The starting design was a nanobody (VHH) directed at an IPExxxVDY family protein from Bacteroidota.

Target: MKKKNQKLYYQPEPDFHLIGIASHENDYRLSWALNKKLLVNFIRSENLEIKDLKKNSVSFFSVFSTDDEQEDIRLILISNRCDNGFLIEELKNIDYFLRIPGFFDDRVLKELQKKIKELNSVIAVMLIEPQKLASWQKLVF

Starting nanobody: QVQLVESGGGLVQPGRSLRLSCAASGYPLNRNMWAWYRQAPGKQRELVASIFGRIIIVYADSVKGRFTISRDNGKNTVYLQMNSLKPEDTAVYYCNVPHKGYWGQGTQVTVSS

Co-folded model of the target and the binder:
Amino acid sequence: MKKKNQKLYYQPEPDFHLIGIASHENDYRLSWALNKKLLVNFIRSENLEIKDLKKNSVSFFSVFSTDDEQEDIRLILISNRCDNGFLIEELKNIDYFLRIPGFFDDRVLKELQKKIKELNSVIAVMLIEPQKLASWQKLVF
Amino acid sequence: QVQLVESGGGLVQPGRSLRLSCAASGYPLNRNMWAWYRQAPGKQRELVASIFGRIIIVYADSVKGRFTISRDNGKNTVYLQMNSLKPEDTAVYYCNVPHKGYWGQGTQVTVSS
């Protein structure tokens, strides 16, 4: 008799890279600054909605995505803050996440980090390993 | 189905230039991150250059200032311009789409007196 495969406990690995941005700028101003710096086109998308069923409440986090039909790689800028909380609670010092799909050489991430750091409105930029976050799956939408 | 075909390798003297091409079929280059890797005999593949989006370009320290990655979306082709070639640049050069894991067959570059 074959034992049941444990695939029910399998957790998929994140398929994206993550950059954390500390900034006092609001989401529209930051997205505009990133558009100029990185030569991309972030536009506002539907908010990320997080339901807390125990508290019967809903939190909304702003989302911007690059809308370039000619690019296969789509960048996502996600607020870590809402009116009354955080999306990723273990990273309260991060105001925004930049989600970047795919796997590539970390030197590309370091160059992105360097360019984002050059913005006057950015306090800090951190390369984050999403697999080390307890709730990284909240960033998959 | 995706195919990546490198060309432009060869035997050249030190100090000369070569231009490598990677022609892609079944995969639009304007939608992707691209990389060139190289592998010398008995060594691991190493990143030479990559291009992400329009302005994120990375080079290995050993080639910075001598090599230039570029792309022509109209021809669905990525290029590696290699100037001031040195014997240590001798390797098989591979075109790669990192986020998809696609690789070309490689093109040999030999720099020798």

All structures were computed, and each change in binding reflects a prediction of that variant's interface, not a measurement. Residues are numbered sequentially along each chain, not by an antibody scheme.

The binder's CDR2 loop lay on a largely hydrophobic surface, with F52 against target I73, L75, I100, V108 and L112. Binder R54 hydrogen-bonded to the backbone of target L39, while binder I55, I56 and V58 rested along the target's helices. In CDR1, M33 met target I73, F104 and V108, and binder N30 and R31 faced the target's acidic loop at Q70 to D72. CDR3 residue H99 touched target I73, and framework residue L47 reached target D105 and R107.

## Design 1

Changing R to W at position 31, F to D at 52, H to Y at 99 and K to R at 100 was predicted to be strongly deleterious. No reliable pose emerged. A carboxylate among the hydrophobic target residues around binder position 52 was plausibly costly, although no edit was isolated.

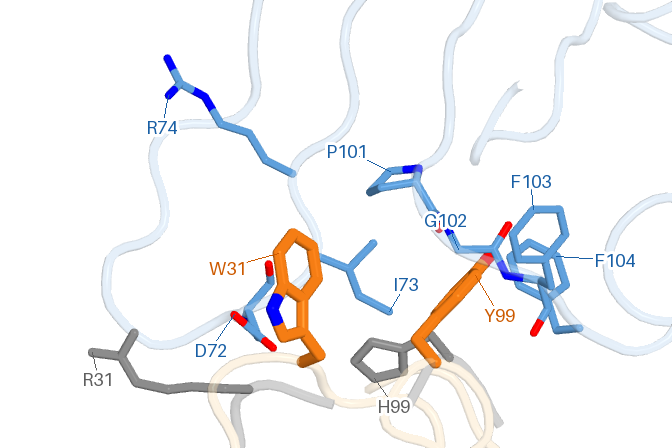
R to W at 31 and H to Y at 99, overlaid on the earlier pose near target D72, I73 and F103, with old side chains gray, new ones orange and target residues blue. Each close-up shows one of several predicted models, with close polar atoms joined by dashes; the text follows the consensus of the predictions, so the two can differ.

## Design 2

R to H at position 31, F to I at 52, I to V at 55 and H to R at 99 were together predicted to be deleterious. The binder could not be placed with confidence. Smaller side chains at 52 and 55 may have covered less of the target's hydrophobic surface.

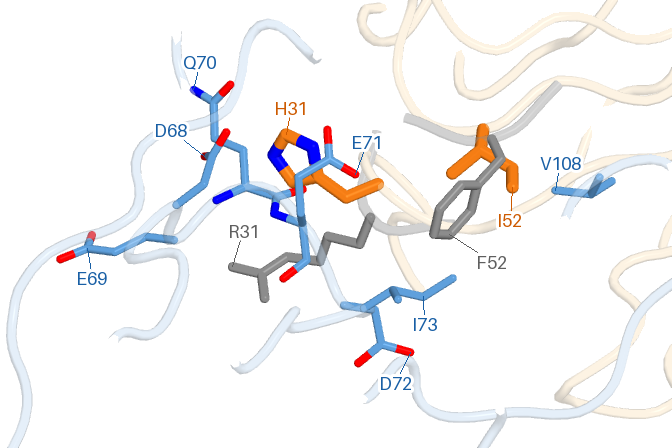
R to H at 31 and F to I at 52, overlaid on the earlier pose near target D68 to I73 and V108.

## Design 3

A single edit, Y to F at position 27, was predicted to be deleterious. Binder Y27 had only grazed target D72, yet removing its hydroxyl left the pose uncertain. The contacts did not explain this loss.

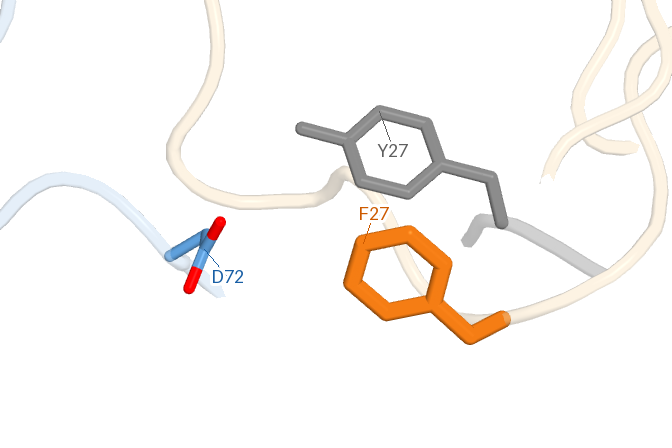
Y to F at 27, overlaid on the earlier pose beside target D72.

## Design 4

This design combined N to K at positions 30 and 32, I to M at 56 and H to F at 99, and was predicted to be strongly deleterious. Binder I56 had rested against target E111, L112 and K115, and the other three had bordered target Q70 to I73. Without a dependable new pose, the cause remained unresolved.

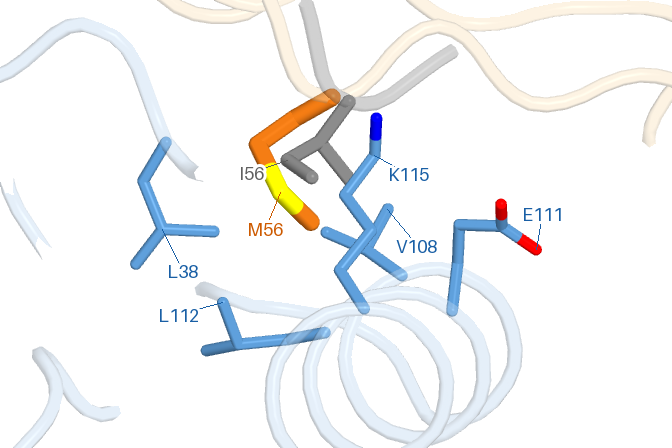
I to M at 56, with target L38, E111, L112 and K115.

## Design 5

M to A at position 33 was predicted to be deleterious. The model settled on no clear arrangement, but alanine was probably too short to replace methionine against target I73, F104 and V108.

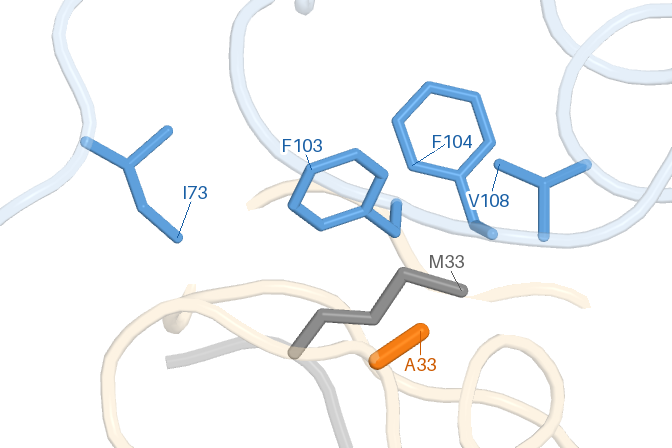
M to A at 33, with target I73, F103, F104 and V108.

## Design 6

For R to N at position 31, M to I at 33, I to W at 55 and V to W at 58, the predicted effect was deleterious. The new contacts could not be established. Two tryptophans may have been too bulky where smaller side chains had met the target's helices at L38, K115, R107 and V108.

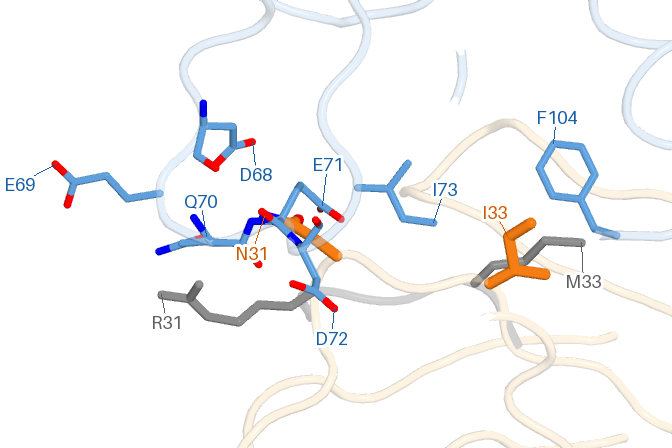
R to N at 31 and M to I at 33, overlaid on the earlier pose near target D68 to I73 and F104.

## Design 7

On its own, R to N at position 31 was predicted to be neutral, and it was not kept. Arginine had lain along target Q70, E71 and D72, whereas asparagine only brushed target E71 and I73. Those arginine contacts therefore seemed dispensable, suggesting that the loss in design 6 involved its other edits.

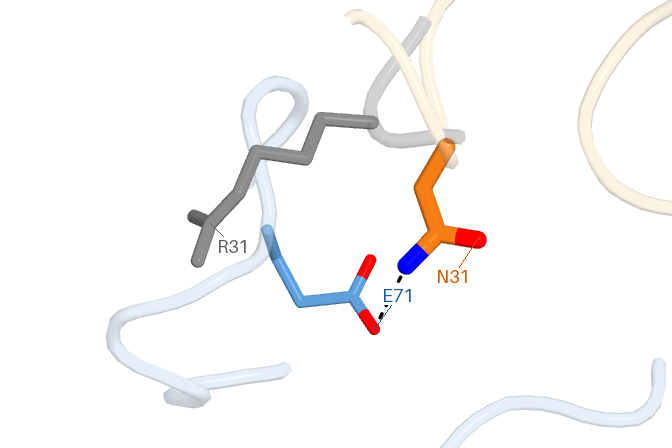
R to N at 31 beside target E71, with the old binder overlaid on the new pose.

## Design 8

Changing M to K at position 33 was predicted to be strongly deleterious. No trustworthy pose resulted. Lysine is about as long as methionine, so the likely problem was its charge, which target I73, F104 and V108 could not compensate.

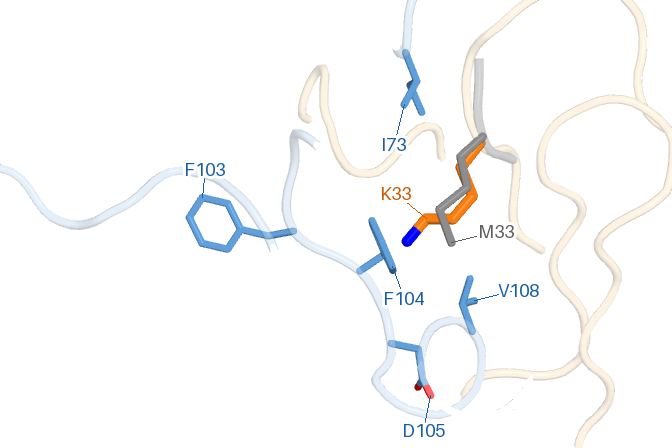
M to K at 33, overlaid on the earlier pose near target I73, F104 and V108.

## Design 9

F to I at position 52, paired with R to F at 54, had a strongly deleterious predicted effect. The binder's placement became uncertain. The pair removed both the aromatic ring at the center of the hydrophobic contact and the arginine that bonded to the backbone of target L39, and either loss could have mattered.

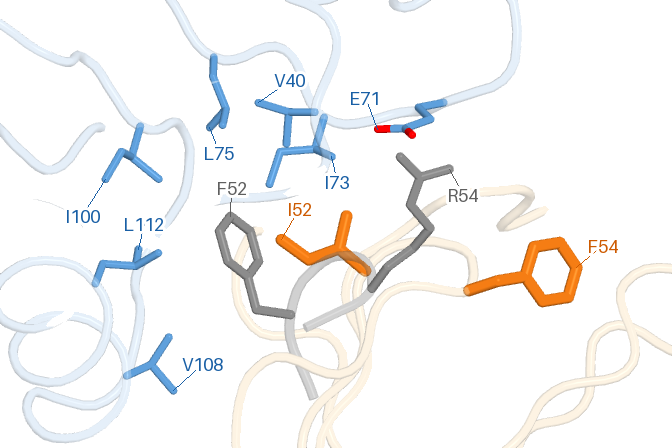
F to I at 52 and R to F at 54, with target V40, I73, L75 and V108.

## Design 10

M to L at position 33 was predicted to be beneficial, and this variant replaced the start as the working design. Leucine kept the contacts with target I73 and F104 and exchanged V108 for F103. Binder F52 gained target F104 and binder H99 gained target F103, while binder L47 lost target D105. Compared with alanine and lysine, the result suggested a need for uncharged bulk, with leucine's branched shape perhaps fitting better than flexible methionine.

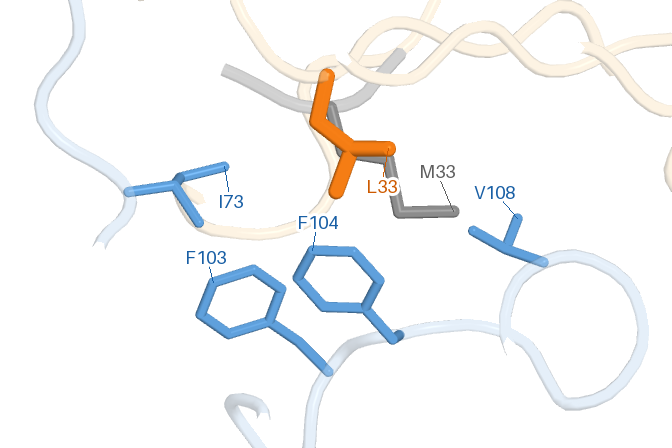
M to L at 33, with target I73, F103, F104 and V108.

## Design 11

Y to F at position 27, F to A at 52, R to K at 54 and I to Y at 56 were predicted to be strongly deleterious to the working design. The pose shifted. Binder A52 retained only target F104, and binder Y56 left the helix for target I73, L75 and F104, possibly filling the space vacated by phenylalanine. Binder K54 hydrogen-bonded to target Q70 instead of L39. Binder N32 and L33 also lost target E71 and I73, respectively.

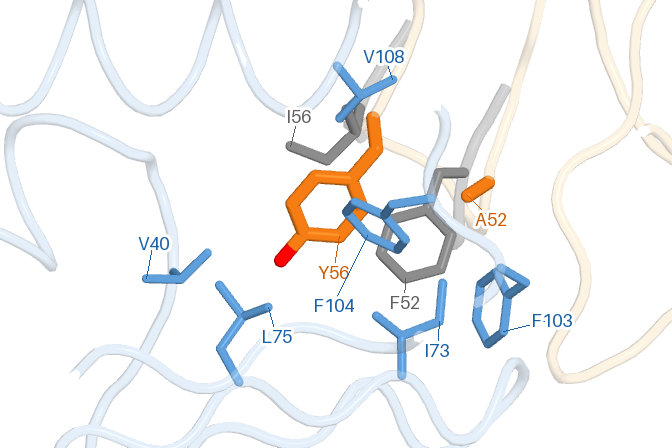
I to Y at 56 and F to A at 52 near target I73, L75 and F104, with the old binder overlaid on the new pose.

## Design 12

The prediction for R to Y at position 31 was neutral, leaving the working design unchanged. Binder R31 had only skimmed target Q70 in this background, and tyrosine found no lasting partner. Binder V58 also lost a contact with target E111. As in design 7, position 31 appeared tolerant.

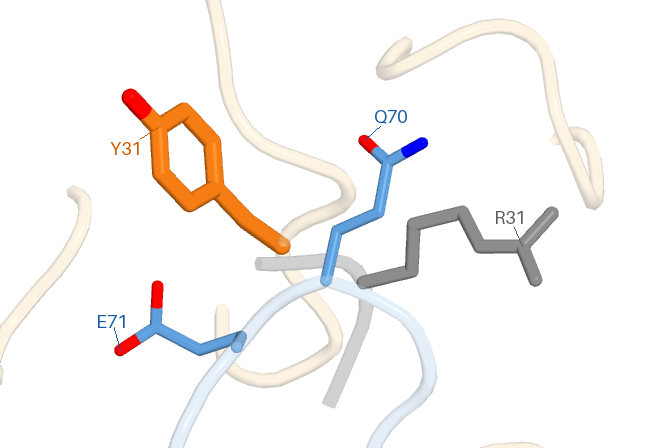
R to Y at 31, with target Q70 and E71.

## Design 13

G to L at position 53 and H to N at 99 were jointly predicted to be beneficial, and both entered the working design. Leucine reached target V40, where glycine had made no stable contact. Asparagine gave up histidine's hydrogen bond to target D72 and its contacts with I73 and F103. Binder R31 gained target I73, binder L33 traded target I73 for V108, and binder N32 lost target E71. Wider hydrophobic coverage may have outweighed the losses, but neither edit was tested alone.

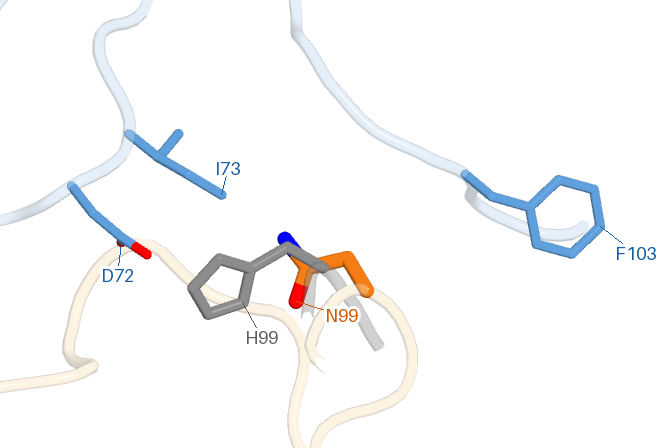
H to N at 99, with target D72, I73 and F103.

## Design 14

Combining Y to K at position 27, P to Y at 28, V to W at 58 and K to E at 100 was predicted to be deleterious. Binder positions 27 and 28 lost touch with target Q70, and binder R31 with target I73. Tryptophan kept target R107 but met E111 instead of V108. The salt bridge from binder K100 to target D72 disappeared, and the acidic loop may have repelled the new glutamate.

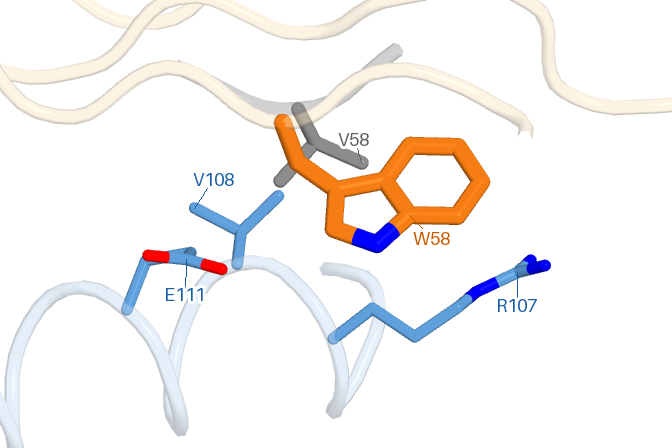
V to W at 58, with target R107, V108 and E111.

## Design 15

N to K at position 30, N to R at 32 and I to V at both 55 and 56 were predicted to be beneficial, and all were kept. Binder K30 formed a salt bridge with target D67, and its backbone hydrogen bond moved from target E71 to D72. Binder R32 stayed on target D72 and I73 and added a hydrogen bond to the E71 backbone, while binder R31 gained a salt bridge with target D72. Both valines lost target K115 but kept hydrophobic contacts, with binder V55 adding target L39. Better charge pairing was a plausible explanation, although the valines' share was not separated.

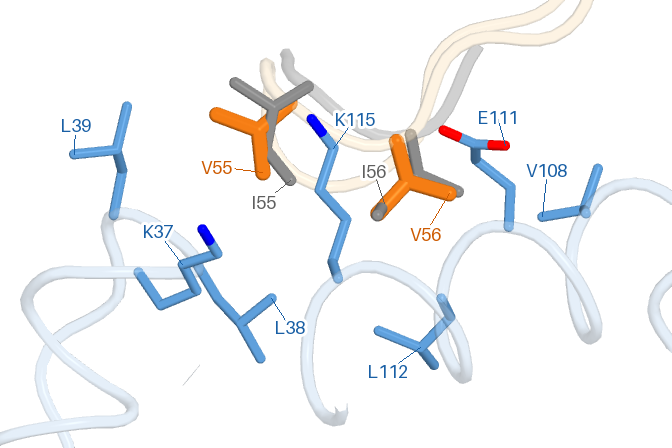
I to V at 55 and 56, with target L38, L39, V108, E111 and L112.

## The final design

Design 15, which also carried the edits of designs 10 and 13, was the best overall. It was predicted to bind far better than the start, with a confidently modelled interface.

Final nanobody: QVQLVESGGGLVQPGRSLRLSCAASGYPLKRRLWAWYRQAPGKQRELVASIFLRVVIVYADSVKGRFTISRDNGKNTVYLQMNSLKPEDTAVYYCNVPNKGYWGQGTQVTVSS

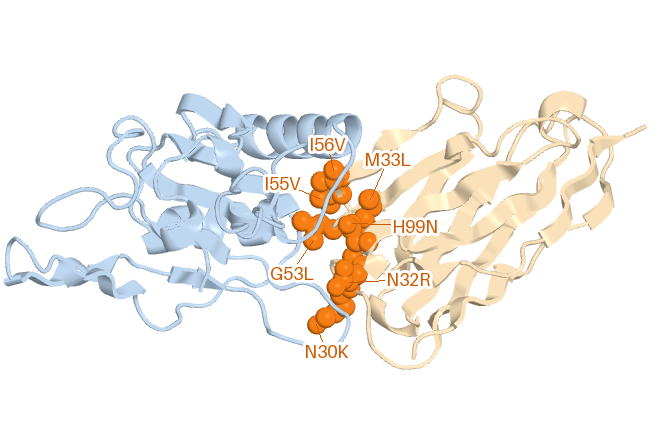
The whole final complex, with the target pale blue, the binder pale orange and side chains that differ from the start as orange spheres.

The predictions favored a hydrophobic center with a positively charged edge. At the center, binder L33 and F52 together covered target I73, F104 and V108. Binder L53, R54 and V55 covered target L38 to V40, and the compact binder V56 and V58 followed the target helix from R107 to L112. Leucine at 33 was the only predicted gain traced to a single edit.

At the edge, binder K30, R31, R32 and K100 engaged the target's acidic loop through D67, E71 and D72. Position 31 had tolerated substitution before this network formed, and placement seemed to matter, since lysines at 30 and 32 were also part of a strongly disfavored design.

The predictions argued against a tiny or charged side chain at binder position 33 and against removing the hydroxyl of binder Y27. On the weaker evidence of combined edits, they also favored keeping phenylalanine at 52 and arginine at 54, and avoiding large aromatics at 55, 56 and 58 or an acidic residue at 100.